Nanobody design against a DinB family protein from Pedobacter

This site mixes hydrophobic side chains with charged ones where a helix meets a loop. A binder must cover the nonpolar surface while leaving nearby charges and backbone groups with either water or a partner. All structures and effects here are computed rather than measured, and come from comparing predicted interfaces.

Target: MNNQATDKIIEDTRIIRERFVELVDGLTIEQLNRIPAGFANNIAWNFGHIVISQQTLCYDRGGFKGVIDPAFIPKYARGSKPEGFISAVEIGELKQLAFSLTDRLATDLENGYFQGFQPFVTLFGMQVRNAAEAAAYSISHDHLHLGYAMAQRKIVR

Starting nanobody: EVQLQASGGGLVQAGGSLRLSCAASGSDFSDYSRAWYRQSPGKERELVAKSYGGYTDYADSVKGRFTISNDAAKNTVDLQMNSLKPEDTAVYYCNANRSPLLRPSGGKDNVWGQGTQVTVSS

Substitutions are always in the nanobody. Each mutant is built on and compared with the working design, the best so far.

1. G53L/Y55F alters CDR2, where the G53 backbone hydrogen-bonds to target R14 and Y55 lies against target E18, V21 and F99. Computed binding goes down. L53 meets target S100 and D103, F55 moves to target Q96, and binder G54 takes over the R14 bond. Bulk replacing glycine may displace the loop, though neither substitution is isolated.

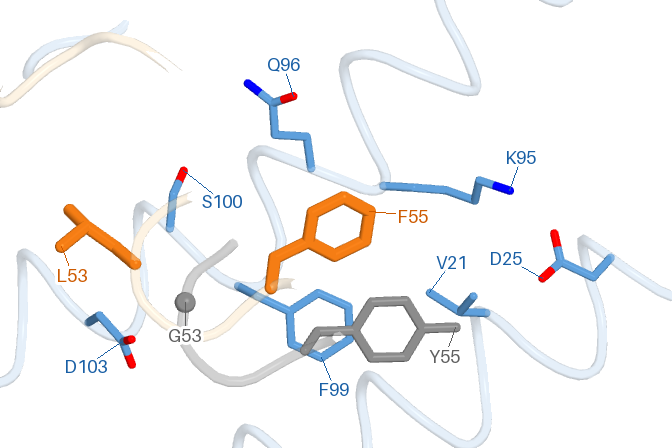
G53L/Y55F near target V21, Q96, F99, S100 and D103, with old side chains gray, new ones orange and target residues blue. Only one of the repeated predictions is pictured each time, with dashes for its possible hydrogen bonds; the text counts only contacts that most of the models share.

2. S99A/L102Y changes CDR3, where S99 hydrogen-bonds to target E93 and L102 nestles among target V67, I68 and L97. The modelled interface deteriorates sharply. No reliable pose emerges; the missing serine hydroxyl or crowding by tyrosine could be responsible.

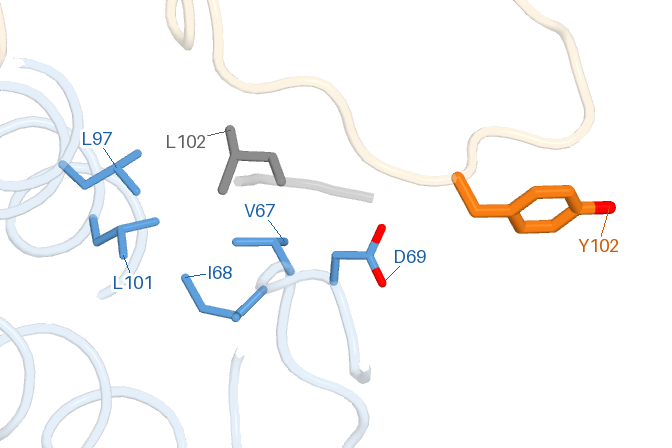
L102Y overlaid on the earlier pose, near target V67, I68 and L97.

3. L101Y/R103Y replaces residues that pair, backbone to backbone, with target D69 and V67. L101 also contacts target F72, E93, L94 and L97, and R103 lies along target K65 and P70. The mutant is a far poorer predicted binder. It cannot be placed confidently, perhaps because rings disturb that pairing.

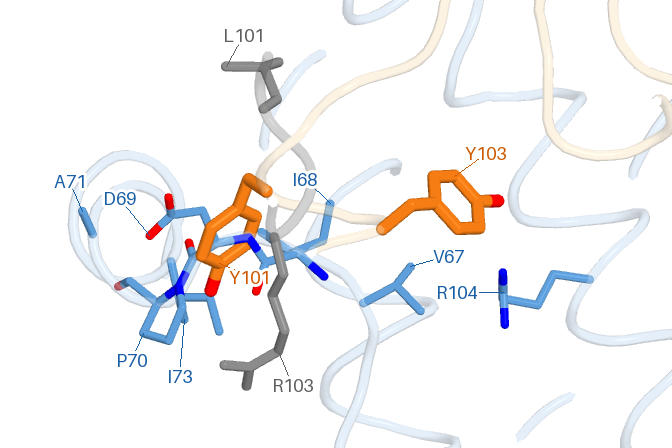
L101Y/R103Y overlaid on the earlier pose, beside target V67 through A71.

4. P100F replaces a CDR3 proline resting on target E93. Computed binding goes up, and the substitution is kept. The ring reaches target F72, V89 and E90 as well as E93, probably burying more nonpolar surface.

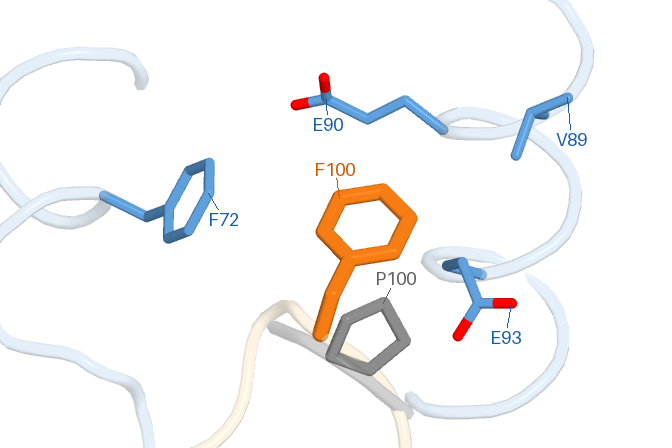
P100F with target F72, V89, E90 and E93.

5. Y52E/Y55E puts acids where Y52 touches target K95 and Q96 and Y55 touches target F99. This is predicted to destabilize the complex greatly. The pose becomes uncertain, plausibly because aromatic packing is lost and carboxylates are costly to bury.

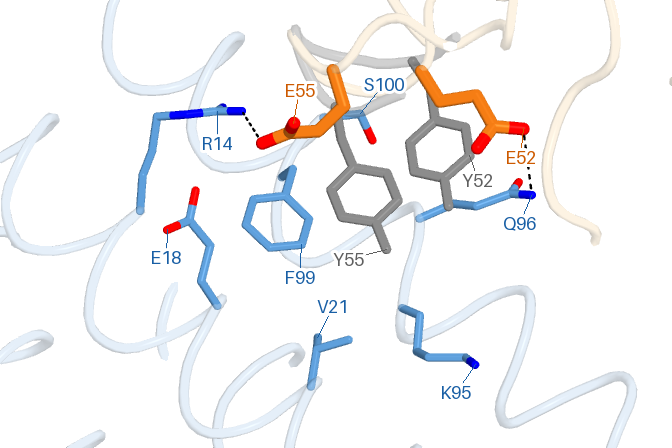
Y52E/Y55E near target E18, K95, Q96 and F99.

6. D31N/Y55W changes the CDR1 aspartate salt-bridged to target R104 and the tyrosine against target F99. The pair is expected to hurt. W55 adds contact with target E18, but N31 only grazes R104, so the lost charge pair may outweigh the larger ring.

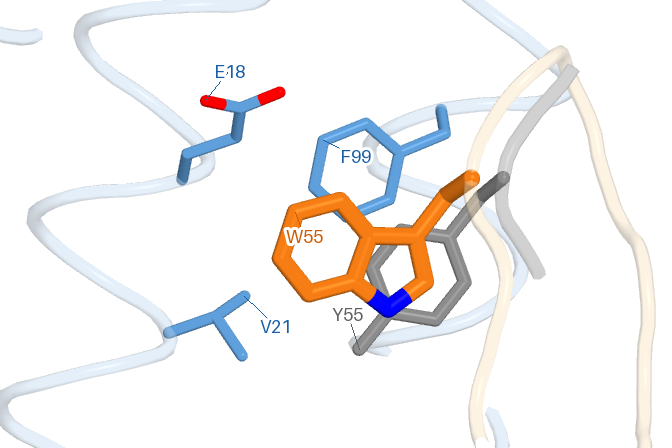
Y55W with target E18, V21 and F99.

7. F100L exchanges the ring contacting target F72, V89, E90 and E93 for a branched chain. Computed binding goes down steeply. Leucine engages only E93, through packing and a backbone hydrogen bond, and apparently cannot span the patch as phenylalanine does.

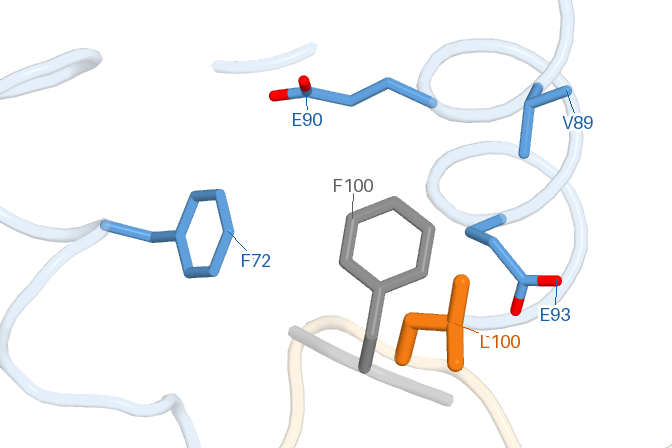
F100L with target F72, V89, E90 and E93.

8. Y52F/F100P removes the hydroxyl from the tyrosine beside target K95 and Q96, and restores proline where F100 meets target F72, V89, E90 and E93. The modelled interface improves, and this becomes the working design. The nanobody shifts: F52 settles on target F72 and E90, P100 touches target E93, and binder K50 forms a salt bridge with target D69. Binder D31, Y55 and S99 give up their links to target R104, F99 and E93, respectively. Only Y52F now differs from the start, so it accounts for the net gain, possibly because a ring without a hydroxyl is easier to bury here.

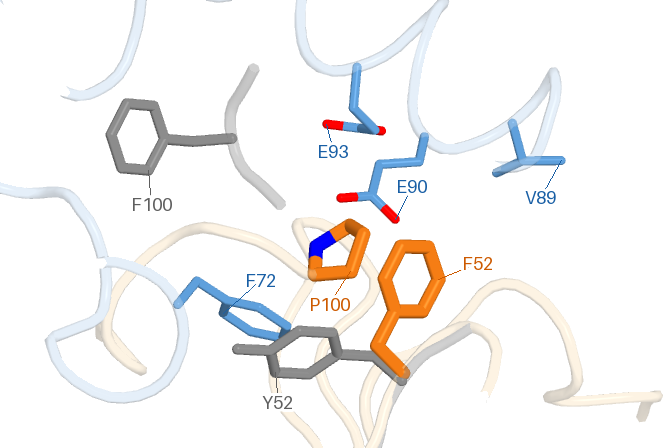
Y52F/F100P near target F72, E90 and E93, with the old binder overlaid on the new pose.

9. R103Y replaces the arginine that hydrogen-bonds to the backbone of target G66 and V67 while sitting near the positive target K65. It is expected to hurt badly. No dependable pose remains, suggesting that arginine's fit along this loop matters more than relieving charge repulsion.

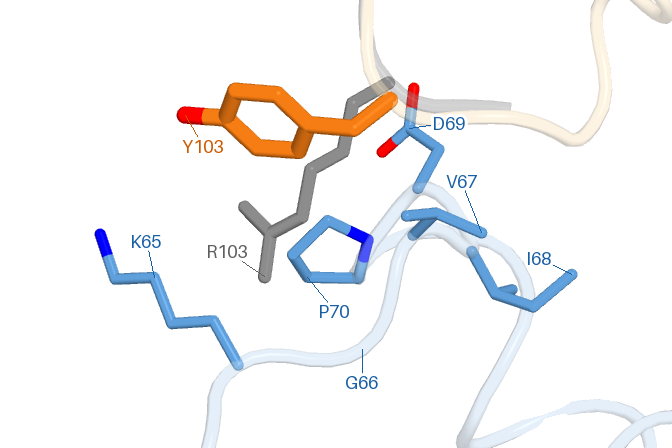
R103Y beside target K65 through P70.

10. D31M/L101H changes D31, now against target V89, and L101, seated among target F72, E90, L94 and L97. The result is a much poorer predicted binder. H101 keeps the backbone bond to target D69 and hydrogen-bonds to target E93, but leaves both leucines. The pose shifts, M31 meets target S100 and R104, and binder K50 loses its salt bridge. A polar ring probably suits this hydrophobic patch poorly, although M31 may contribute.

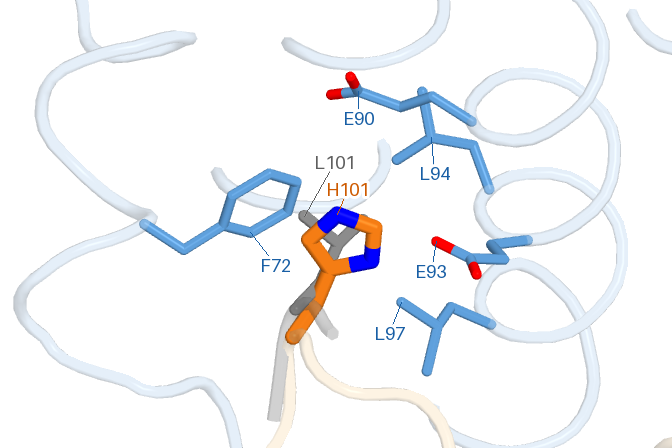
L101H with target F72, E93, L94 and L97.

11. Y55I/R98P replaces Y55, which now contacts target F72 and K75 and hydrogen-bonds to the target A71 backbone, and R98, which brushes target E93. The modelled interface deteriorates greatly. In a shifted pose, I55 skims target K95 and P98 has no lasting contact. Either losing the tyrosine's anchorage or stiffening CDR3 could explain it.

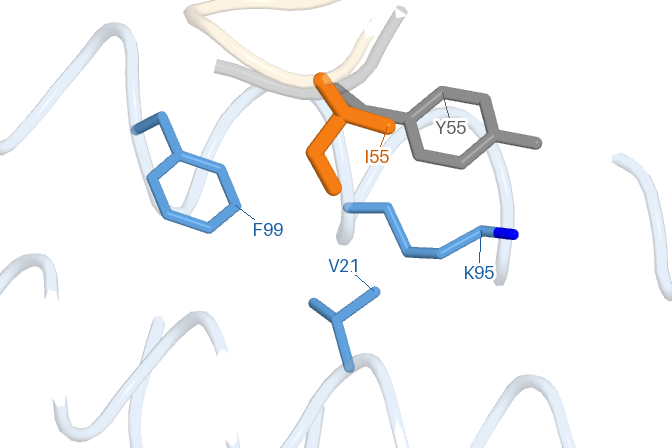
Y55I near target V21, K95 and F99, with the old binder overlaid on the new pose.

12. Y55R/R103H changes the tyrosine at target A71, F72 and K75 and the arginine along target K65 to V67. Computed binding goes far down. Placement is unreliable; R55 may be repelled by K75, and histidine may lack arginine's reach.

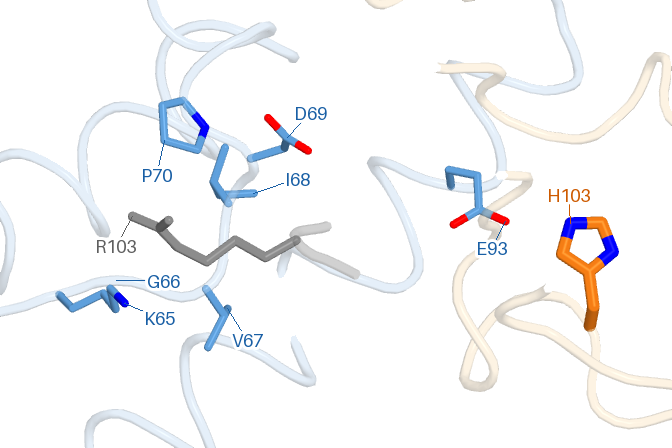
R103H overlaid on the earlier pose, beside target K65 through P70.

13. R103N puts a short, neutral amide where arginine contacts target K65, G66, V67 and P70. It is predicted to destabilize the complex severely. No trustworthy pose results. Together with R103Y, this suggests that the loop favors arginine's long, flexible chain and hydrogen-bond donors.

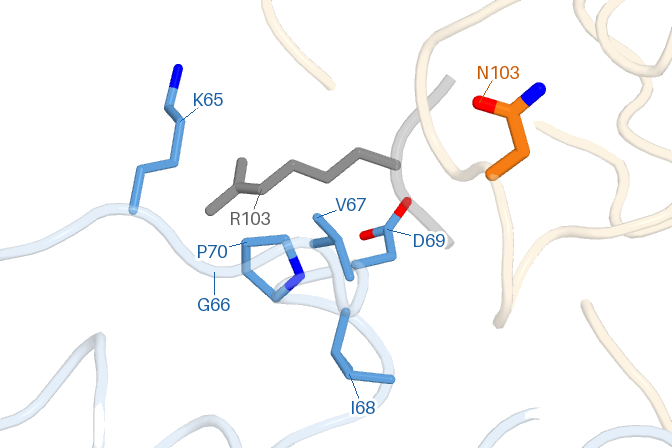
R103N overlaid on the earlier pose, beside target K65 through P70.

14. L101E/L102V changes the leucines that together cover target V67, I68, F72, L94 and L97. The mutant is a far poorer predicted binder. Its position is unresolved; a charge in the hydrophobic patch, near target E90, and valine's shorter reach are both plausible causes.

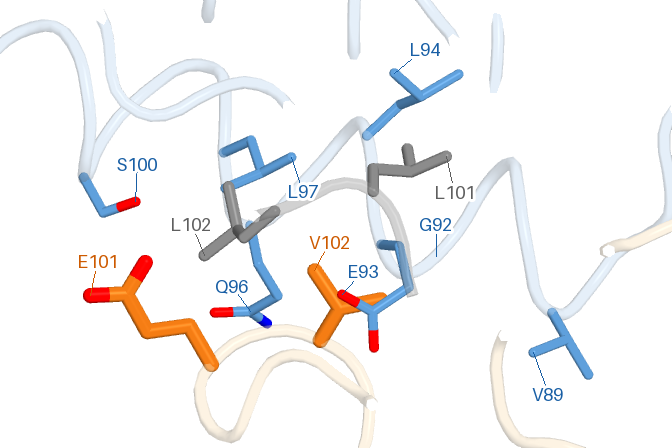
L101E/L102V overlaid on the earlier pose, near target E93, L94 and L97.

15. K50R/D57Y changes the CDR2 lysine that pairs with target D69 and touches A71 and F72, and the aspartate resting on target A71. Computed binding goes up, and both substitutions join the working design. R50 preserves the lysine's contacts, while Y57 extends to target P74. Ring packing on proline may help, as may removing an acid near D69, but the substitutions' shares cannot be separated.

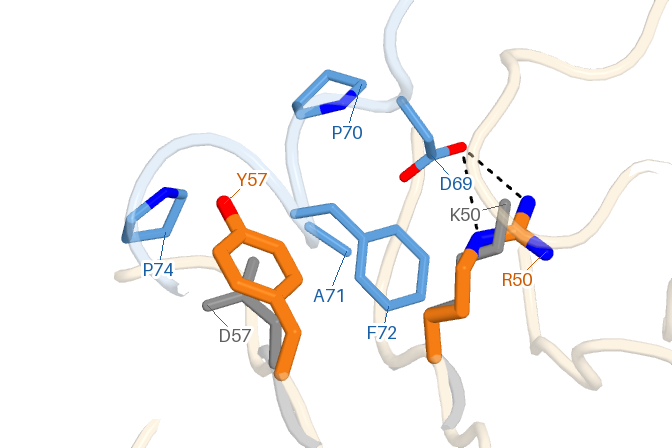
K50R/D57Y with target D69, A71, F72 and P74.

16. R50G/G53W removes the side chain bridging to target D69 and enlarges a glycine that scarcely reaches target F85. The modelled interface deteriorates sharply. W53 gains target V89, E90 and E93, but G50 holds no stable contact, binder F52 loses target E90, and binder L102 loses target I68. The missing salt bridge, wedging by tryptophan, or both may be responsible.

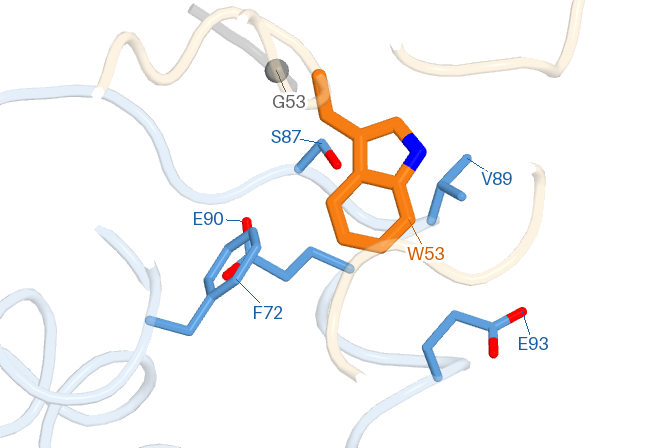
G53W near target V89, E90 and E93.

The best design is mutant 15, which carries K50R/Y52F/D57Y and is a far better predicted binder than the start, with a confidently modelled interface.

Final nanobody: EVQLQASGGGLVQAGGSLRLSCAASGSDFSDYSRAWYRQSPGKERELVARSFGGYTYYADSVKGRFTISNDAAKNTVDLQMNSLKPEDTAVYYCNANRSPLLRPSGGKDNVWGQGTQVTVSS

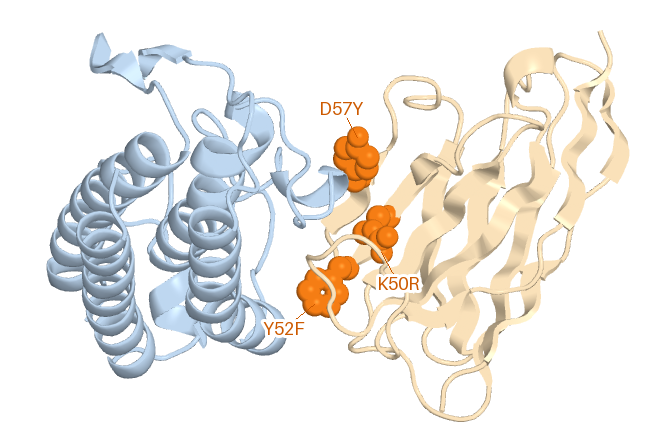
The final complex, with the target pale blue, the binder pale orange and the K50R/Y52F/D57Y side chains as orange spheres.

The predictions favor a CDR3 that pairs its backbone with target V67 and D69, with leucines at 101 and 102 covering the hydrophobic patch between that loop and target L94 and L97. Arginine is preferred at binder 103 despite the nearby target K65. In CDR2, they favor a positive side chain at 50 for target D69, phenylalanine at 52 against target F72, and tyrosines at 55 and 57 along target A71 to K75. Proline serves at binder 100; phenylalanine helps in the original pose but is untested in the final one.

The clearest things to avoid are tyrosine or asparagine at 103 and, at least in the original pose, leucine at 100. Paired substitutions also argue, less directly, against polar or aromatic residues at 101, resizing 102, acids at 52 and 55, bulk at 53 and removing the side chain at 50.